# Fitting a helical minibinder to copper resistance protein C

How can a few helices grip a protein surface where greasy side chains lie among charged and polar ones? That is the problem posed by this site on copper resistance protein C from Gammaproteobacteria. Its strands and loops display valine, isoleucine, leucine and proline alongside lysine, arginine, serine and threonine. Covering a nonpolar group is generally favorable, whereas taking water away from a polar group carries a cost that a new partner has to repay.

The target has this sequence: MTASAHNVLKSSIPADGSTLERSPSELALDFNGQVRLVKLSLKRSDESIDVGFKPDLTAATSFVVPVPELASGTYSLEFSVIGEDGHTVAGHFNFGIGMPAAHAESGH

The starting minibinder, 78 residues long, is: SVKLARDFYEAQRDYAIKNPGIPSEALRRDLRLLFRYYTREFLKTEPMSEKERREFLRAMAKYAIEIEKVLEELEKLQ

Co-folded model of the target and the binder:
């Protein structure tokens, strides 16, 4: 497996490649080690979504980023982090909103 | 582009204020390293015209002076 941003990013919510029925109120990124999150952008197709992100130079393993109500569609999140060794690593992941499986929409 | 420089300055300022126990020399070393990486990352990844690149670099240089003033003020409180 080639070295990539996935080796730095341990997991995310929404998970890479997943689809949610409804918009989350926030995104969560969990990294394999202490990093400083310095760049984050969210796009729906080619449309940039302003999430009010500001870099925080405090190192952490996990970050929670509030988001506005997200319309149905396919999203790409791009990020850059600075690791403890000072190297910058860029990465991305994708997720979908509003394409629920027919069975998952059963209500009460 | 000028917003990116301002955002980084604010992040540096907040970091310095939140960590009053860091020795001044160590703090300056950290901020210089982060300044280099932040500048390089955005020059590499942001589509910018030549004018926008000059504006970004000028703003980064301006805010480097401002962060030094913040550090000097924090040292007076020690």
């Amino acid at each position: 497996m080639t070295a990539s941003a996935h080796n730095v990013l341990k997991s995310s919510i929404p998970a890479d490649g997943s689809t949610l029925e409804r918009s989350p109120s926030e995104l969560a990124l969990d990294f394999n080690g202490q990093v400083r999150l310095v760049k984050l952008s969210l796009k729906r197709s080619d449309e940039s979504i302003d999430v009010g992100f500001k870099p925080d130079l405090t190192a952490a393993t996990s970050f929670v980023v509030p988001v506005p109500e997200l319309a149905s569609g396919t999203y790409s999140l791009e990020f850059s982090v600075i690791g403890e060794d000072g190297h910058t690593v860029a990465g991305h992941f994708n997720f979908g909103i509003g394409m629920p499986a027919a069975h998952a929409e059963s209500g009460h | 582009s000028v917003k990116l420089a301002r955002d980084f300055y604010e992040a540096q300022r907040d970091y310095a204020i939140k960590n009053p126990g860091i020795p001044s020399e160590a703090l300056r070393r950290d901020l210089r390293l982060l300044f280099r990486y932040y500048t390089r990352e955005f020059l590499k990844t942001e589509p910018m015209s030549e004018k926008e690149r000059r504006e970004f670099l000028r703003a980064m240089a301006k805010y480097a002076i401002e962060i030094e003033k913040v550090l000097e003020e924090l040292e007076k409180l020690q």

All structures and outcomes here are computed, so each verdict reflects a predicted interface and no measured affinity. Each trial makes one mutation in the baseline, meaning the best design so far. Mutations are always in the binder, and target residues are identified as such.

## Contacts with the target's lysines

Glu10, on the binder's first helix, forms a salt bridge with Lys54 in a target loop. What does Glu10→Lys do?

It brings a large predicted loss. The variant cannot be placed on the target with confidence, so there are no new contacts to inspect. The likely cause is that reversing the charge turns attraction to the target's lysine into repulsion.

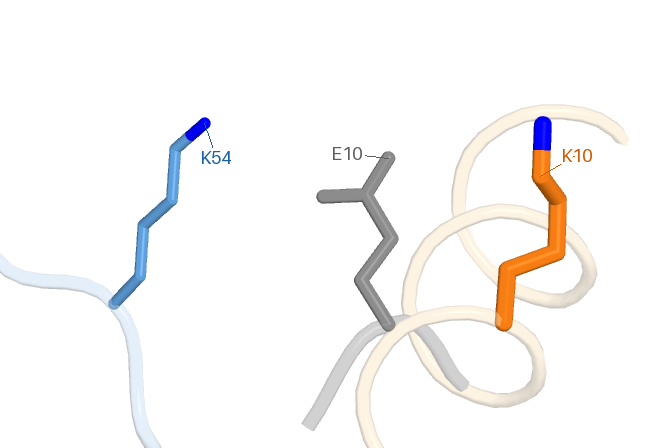
Glu10→Lys beside the target's Lys54, with the old side chain gray, the new one orange and target residues blue. Only one of the repeated predictions is pictured each time, with dashes for its possible hydrogen bonds; only those that persist from model to model count as bonds in the text.

Thr45, on the second helix, makes a hydrogen bond to the target's Lys39. How does Thr45→Asp compare with the baseline?

The variant is predicted to bind worse, and no reliable pose emerges. A negative charge near a lysine is not automatically useful: aspartate may be too short to present its carboxylate well from here, and it is a poor helix former.

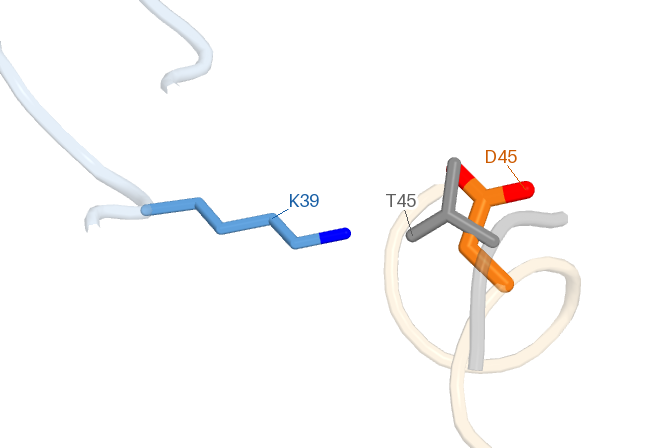
Thr45→Asp and the target's Lys39.

## The second helix against the strands

The binder's Glu41 rests against the target's Ser80 and hydrogen-bonds to it. What follows from Glu41→Ile?

The modelled interaction gets much weaker, leaving the binder's placement uncertain. Isoleucine's side chain cannot make a hydrogen bond, so it probably leaves the serine hydroxyl without a partner.

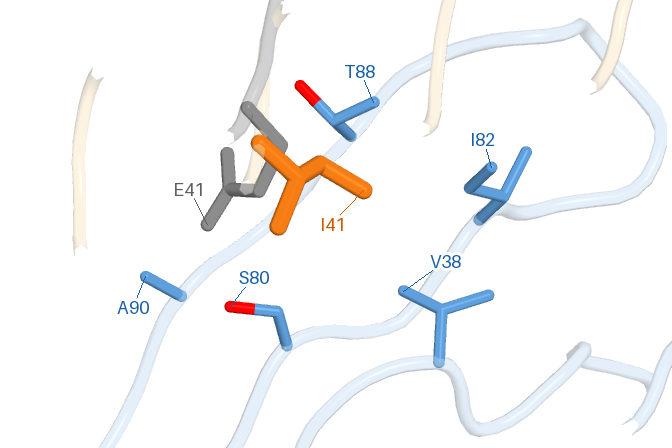
Glu41→Ile among the target's Val38, Ser80, Ile82, Thr88 and Ala90.

The binder's Tyr38 only grazes the target's Val38 and Pro55. Where does Tyr38→Leu rank?

It is far inferior by the score and yields no trustworthy pose. The tyrosine's light contacts do not explain so large an effect. Its ring may fill space or support neighboring binder side chains in a way that leucine cannot.

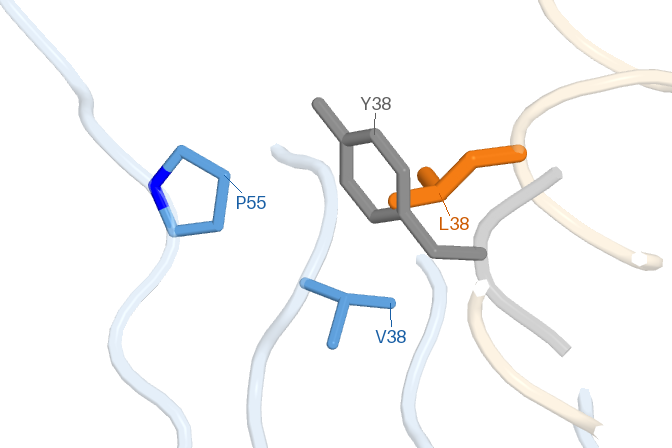
Tyr38→Leu near the target's Val38 and Pro55.

Asp30, earlier in the second helix, has no lasting contact with the target. What happens when Asp30→Glu lengthens it by one methylene group?

Predicted affinity is higher, and Glu30 becomes part of the baseline. It forms a salt bridge with the target's Arg36, which suggests that the charge was suitable and lacked only reach. Farther along the helix, Phe42 gains contact with the target's Val38, and the backbone of Thr45 gains a hydrogen bond to the target's Lys39.

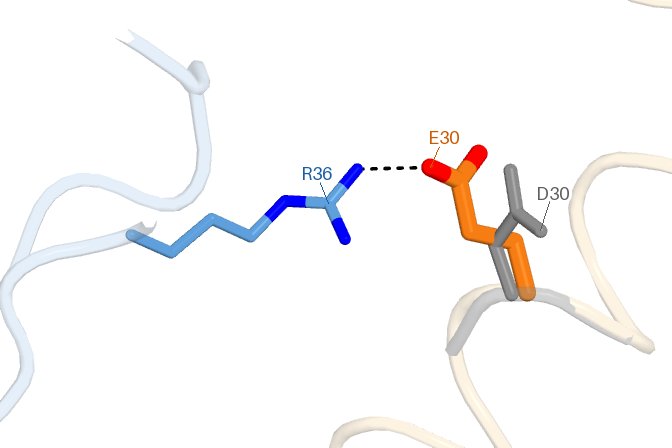
Asp30→Glu with the target's Arg36.

The binder's Phe42 now lies against the target's Val38 and Lys39. How does the design respond to Phe42→Val?

The result is a predicted gain, so Val42 is carried forward with Glu30. Valine touches only Lys39 of those two target residues, and the binder's Thr45 loses both its side-chain and backbone hydrogen bonds to that lysine. These contacts do not account for the gain, though a smaller side chain may let the helix settle more comfortably on the strands.

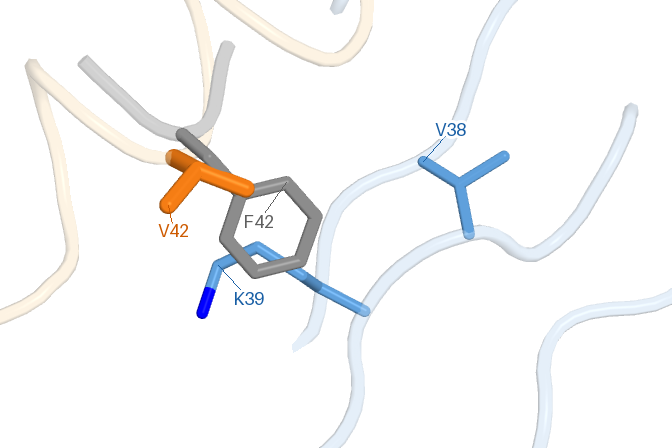
Phe42→Val next to the target's Val38 and Lys39.

## The first helix against the loop

Phe8, on the first helix, packs against the target's Leu57. What is the effect of adding a hydroxyl through Phe8→Tyr?

The modelled interaction gets weaker, and phenylalanine stays. Tyrosine touches the target's Pro55 as well as Leu57, but the binder's Asp7, Ala11 and Val42 lose their contacts with the target's Pro55, Leu57 and Lys39, respectively. Making room for the hydroxyl seems to shift the fit elsewhere.

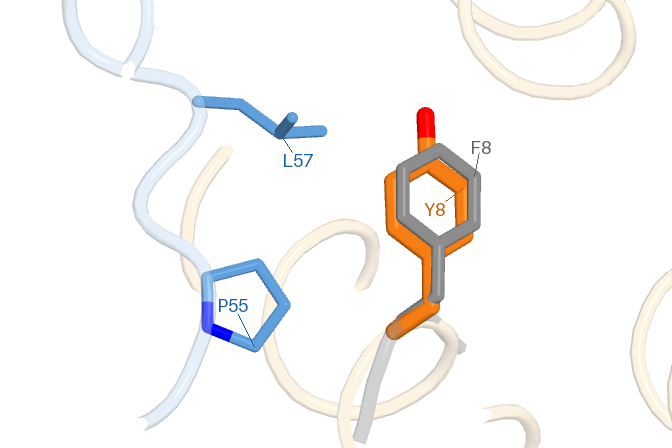
Phe8→Tyr beside the target's Pro55 and Leu57.

One helical turn away, the binder's Gln12 also leans on the target's Leu57. How does Gln12→Phe fare?

It is inferior by the score. The ring reaches the same leucine, while the binder's Lys3 comes close to the like-charged Lys54 of the target. The target's Lys39 regains a hydrogen bond from the binder's Thr45 but loses contact with Val42. Perhaps the bulkier residue nudges the binder into a less favorable position.

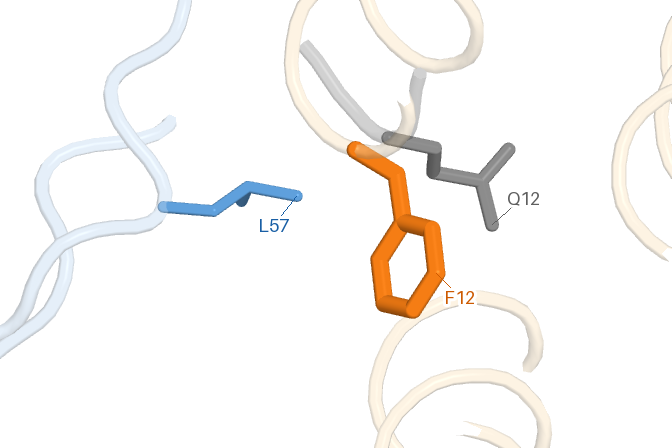
Gln12→Phe and the target's Leu57.

## The middle of the second helix

In the current baseline, Glu41 hydrogen-bonds to the target's Ser80 and lies against both it and the target's Thr88. What comes of Glu41→Phe?

Predicted affinity is lower. The ring spreads across the target's Val38, Lys39, Ser80 and Thr88, but the hydrogen bond is gone, as is the packing of the binder's Asp7 and Val42. Together with the isoleucine trial, this suggests that these target hydroxyls prefer a polar partner to broad nonpolar cover.

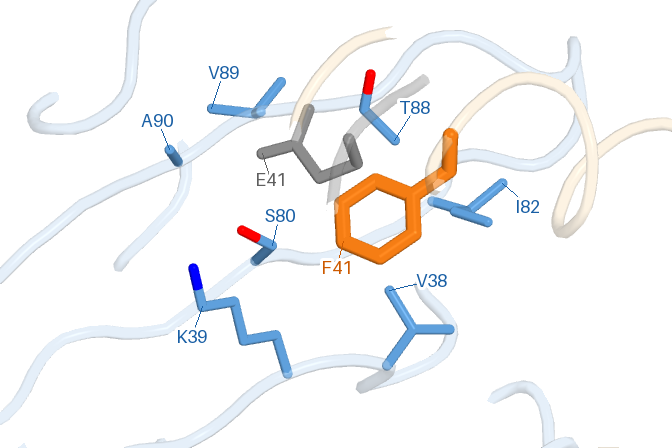
Glu41→Phe amid target residues including Val38, Lys39, Ser80 and Thr88.

The binder's Tyr37 covers the target's Ile82 and Gly86. What happens when Tyr37→Ala trims it to a methyl group?

The variant is predicted to bind better, and Ala37 joins Glu30 and Val42 in the baseline. Alanine still meets the target's Ile82 and gives up the glycine. No new contact explains the gain; the ring may have been more bulk than this spot easily accommodates.

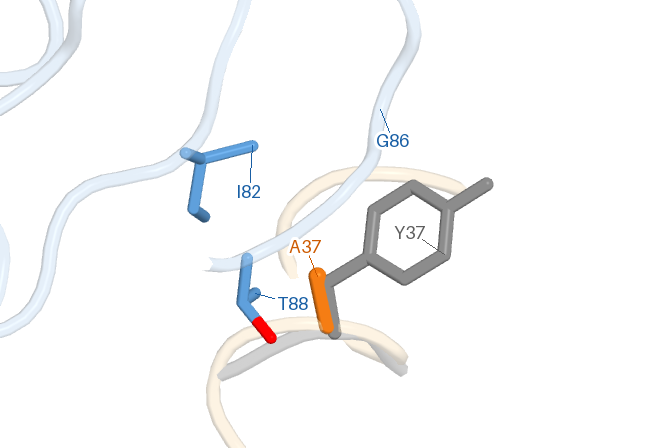
Tyr37→Ala by the target's Ile82, Gly86 and Thr88.

## Around the target's positive charges

The binder's Glu30 pairs with the target's Arg36 in a salt bridge. How does Glu30→Met compare?

The predicted loss is large, and the complex has no dependable pose. Methionine offers similar length without the charge, whereas the original aspartate offers the charge with less length. The position appears to need both.

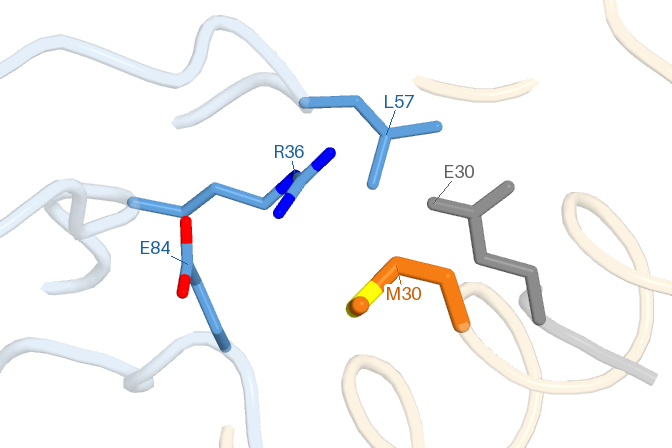
Glu30→Met with the target's Arg36, Leu57 and Glu84.

By now the binder's Glu10 only brushes the target's Lys54. What does shortening it with Glu10→Asp do?

Predicted binding is about the same, and the baseline keeps glutamate. Aspartate makes no persistent contact with the target. Set beside the lysine variant, which comes from an earlier baseline, this suggests that avoiding a positive charge matters more here than holding a salt bridge.

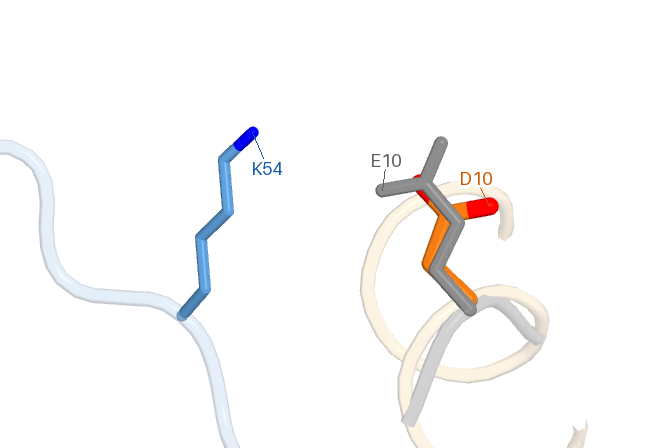
Glu10→Asp near the target's Lys54.

In this baseline, Thr45 again hydrogen-bonds to the target's Lys39. Where does Thr45→Glu leave the design?

The two are roughly level by the score, so threonine remains. Glutamate rests on the target's Ala90 and forms no salt bridge with the lysine. It may simply trade one modest contact for another, with its greater reach and helix preference avoiding the penalty seen earlier for aspartate.

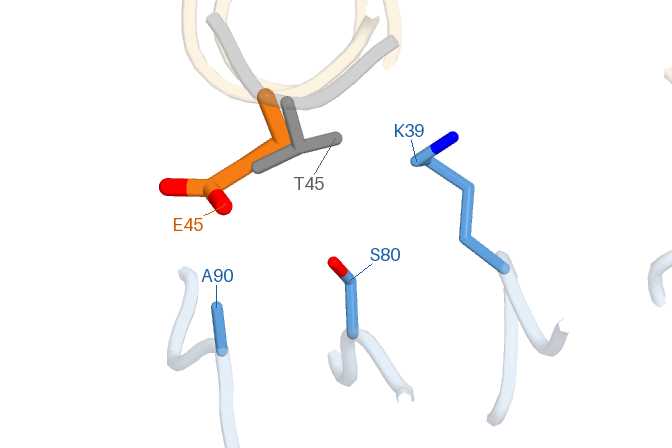
Thr45→Glu among the target's Lys39, Ser80 and Ala90.

## The nonpolar patch between loop and strand

The ring of the binder's Phe8 still sits on the target's Leu57. What results from Phe8→Gly?

Predicted affinity is far lower, with no convincing placement of the binder. Glycine removes the packing surface and may also loosen the helix. Since tyrosine is disfavored too, the position seems to suit a large ring without a polar tip.

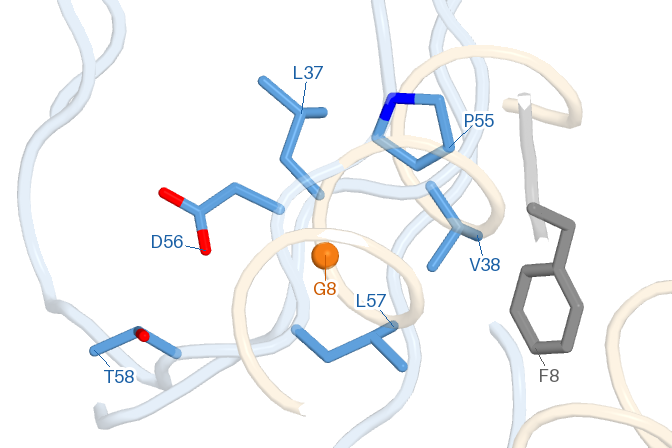
Phe8→Gly, overlaid on the earlier design's pose, with target residues including Val38, Pro55 and Leu57.

The binder's Tyr38 now packs against the target's Val38. How does Tyr38→Ser turn out?

The variant is predicted to bind much worse. Serine makes only glancing contact with the target's Val38 and Ile82. The binder's Phe8 leaves the target's Leu57 for its Val38 and Pro55, while the binder's Thr45 adds packing against the target's Lys39. Phe8 may be moving into the vacated space, which would fit the idea from the leucine trial that Tyr38 braces its neighbors.

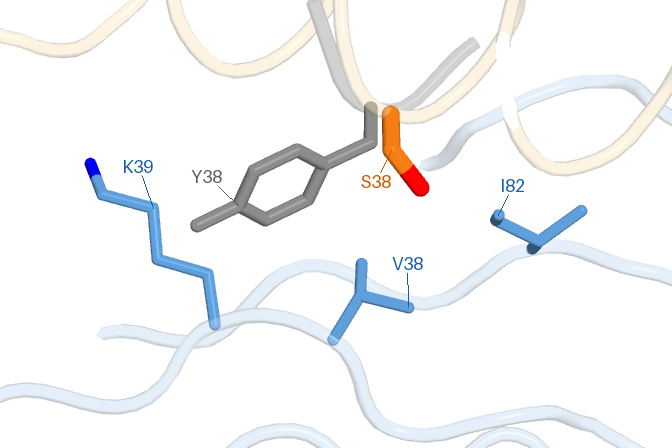
Tyr38→Ser beside the target's Val38, Lys39 and Ile82.

The binder's Ala11 touches the target's Pro55 and Leu57. What does Ala11→Tyr change?

It makes the modelled interaction much weaker, and the pose is no longer reliable. A methyl group already reaches the loop, so a tyrosine ring probably has no room.

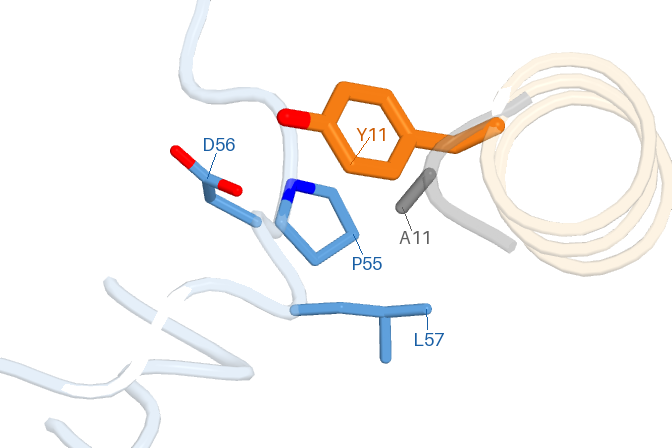
Ala11→Tyr at the target's Pro55, Asp56 and Leu57.

## The third helix

Ile67, on the binder's third helix, makes no regular contact with the target. What is the effect of Ile67→Met?

Predicted affinity is essentially unchanged, and isoleucine is retained. Methionine also stays clear of the target, which probably explains the tolerance. The binder's Leu33 picks up a contact with the target's Gly86, without evident benefit.

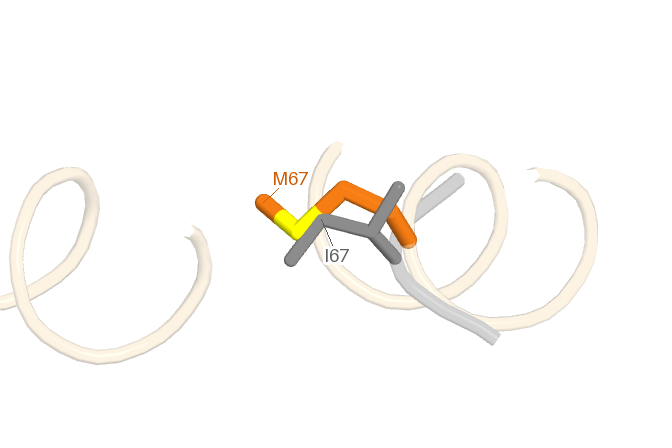
Ile67→Met, with no target residue near enough to draw.

## The whole interface

The best design overall carries Asp30→Glu, Tyr37→Ala and Phe42→Val. It is far superior to the start by the score, and its interface is predicted with confidence.

Its sequence is: SVKLARDFYEAQRDYAIKNPGIPSEALRRELRLLFRAYTREVLKTEPMSEKERREFLRAMAKYAIEIEKVLEELEKLQ

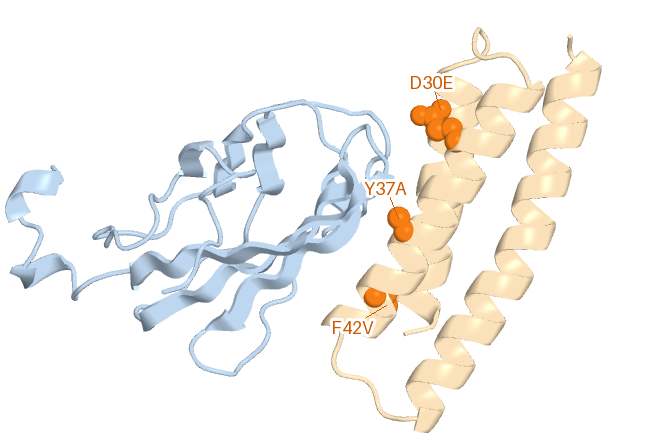
The final complex, with the target pale blue, the binder pale orange and the side chains that differ from the start as orange spheres.

On the target's loop, the predictions favor close packing around Pro55, Leu57 and Thr58, supplied by the binder's Asp7, Phe8, Ala11, Gln12 and Tyr15. Among the residues tried, binder position 8 does best with phenylalanine, position 11 with small alanine and position 12 with glutamine.

On the strands, they favor a long acidic side chain at binder position 30 for the target's Arg36, tyrosine at 38 against the target's Val38, and glutamate at 41 to hydrogen-bond with the target's Ser80 and Thr88. Small nonpolar residues are preferred to rings at binder positions 37 and 42. The binder's Leu34 spans the target's Arg36, Leu57 and Ile82, while its Thr45 and Glu46 engage the target's Lys39. The roles of the binder's Asp7, Tyr15, Leu34 and Glu46 rest on modelled contacts alone, since no trial changes them.

The predictions argue against a positive charge at binder position 10, aspartate at 45, nonpolar replacements at 30 or 41, aromatic bulk at 11 or 12, and removal of the ring at 8 or 38.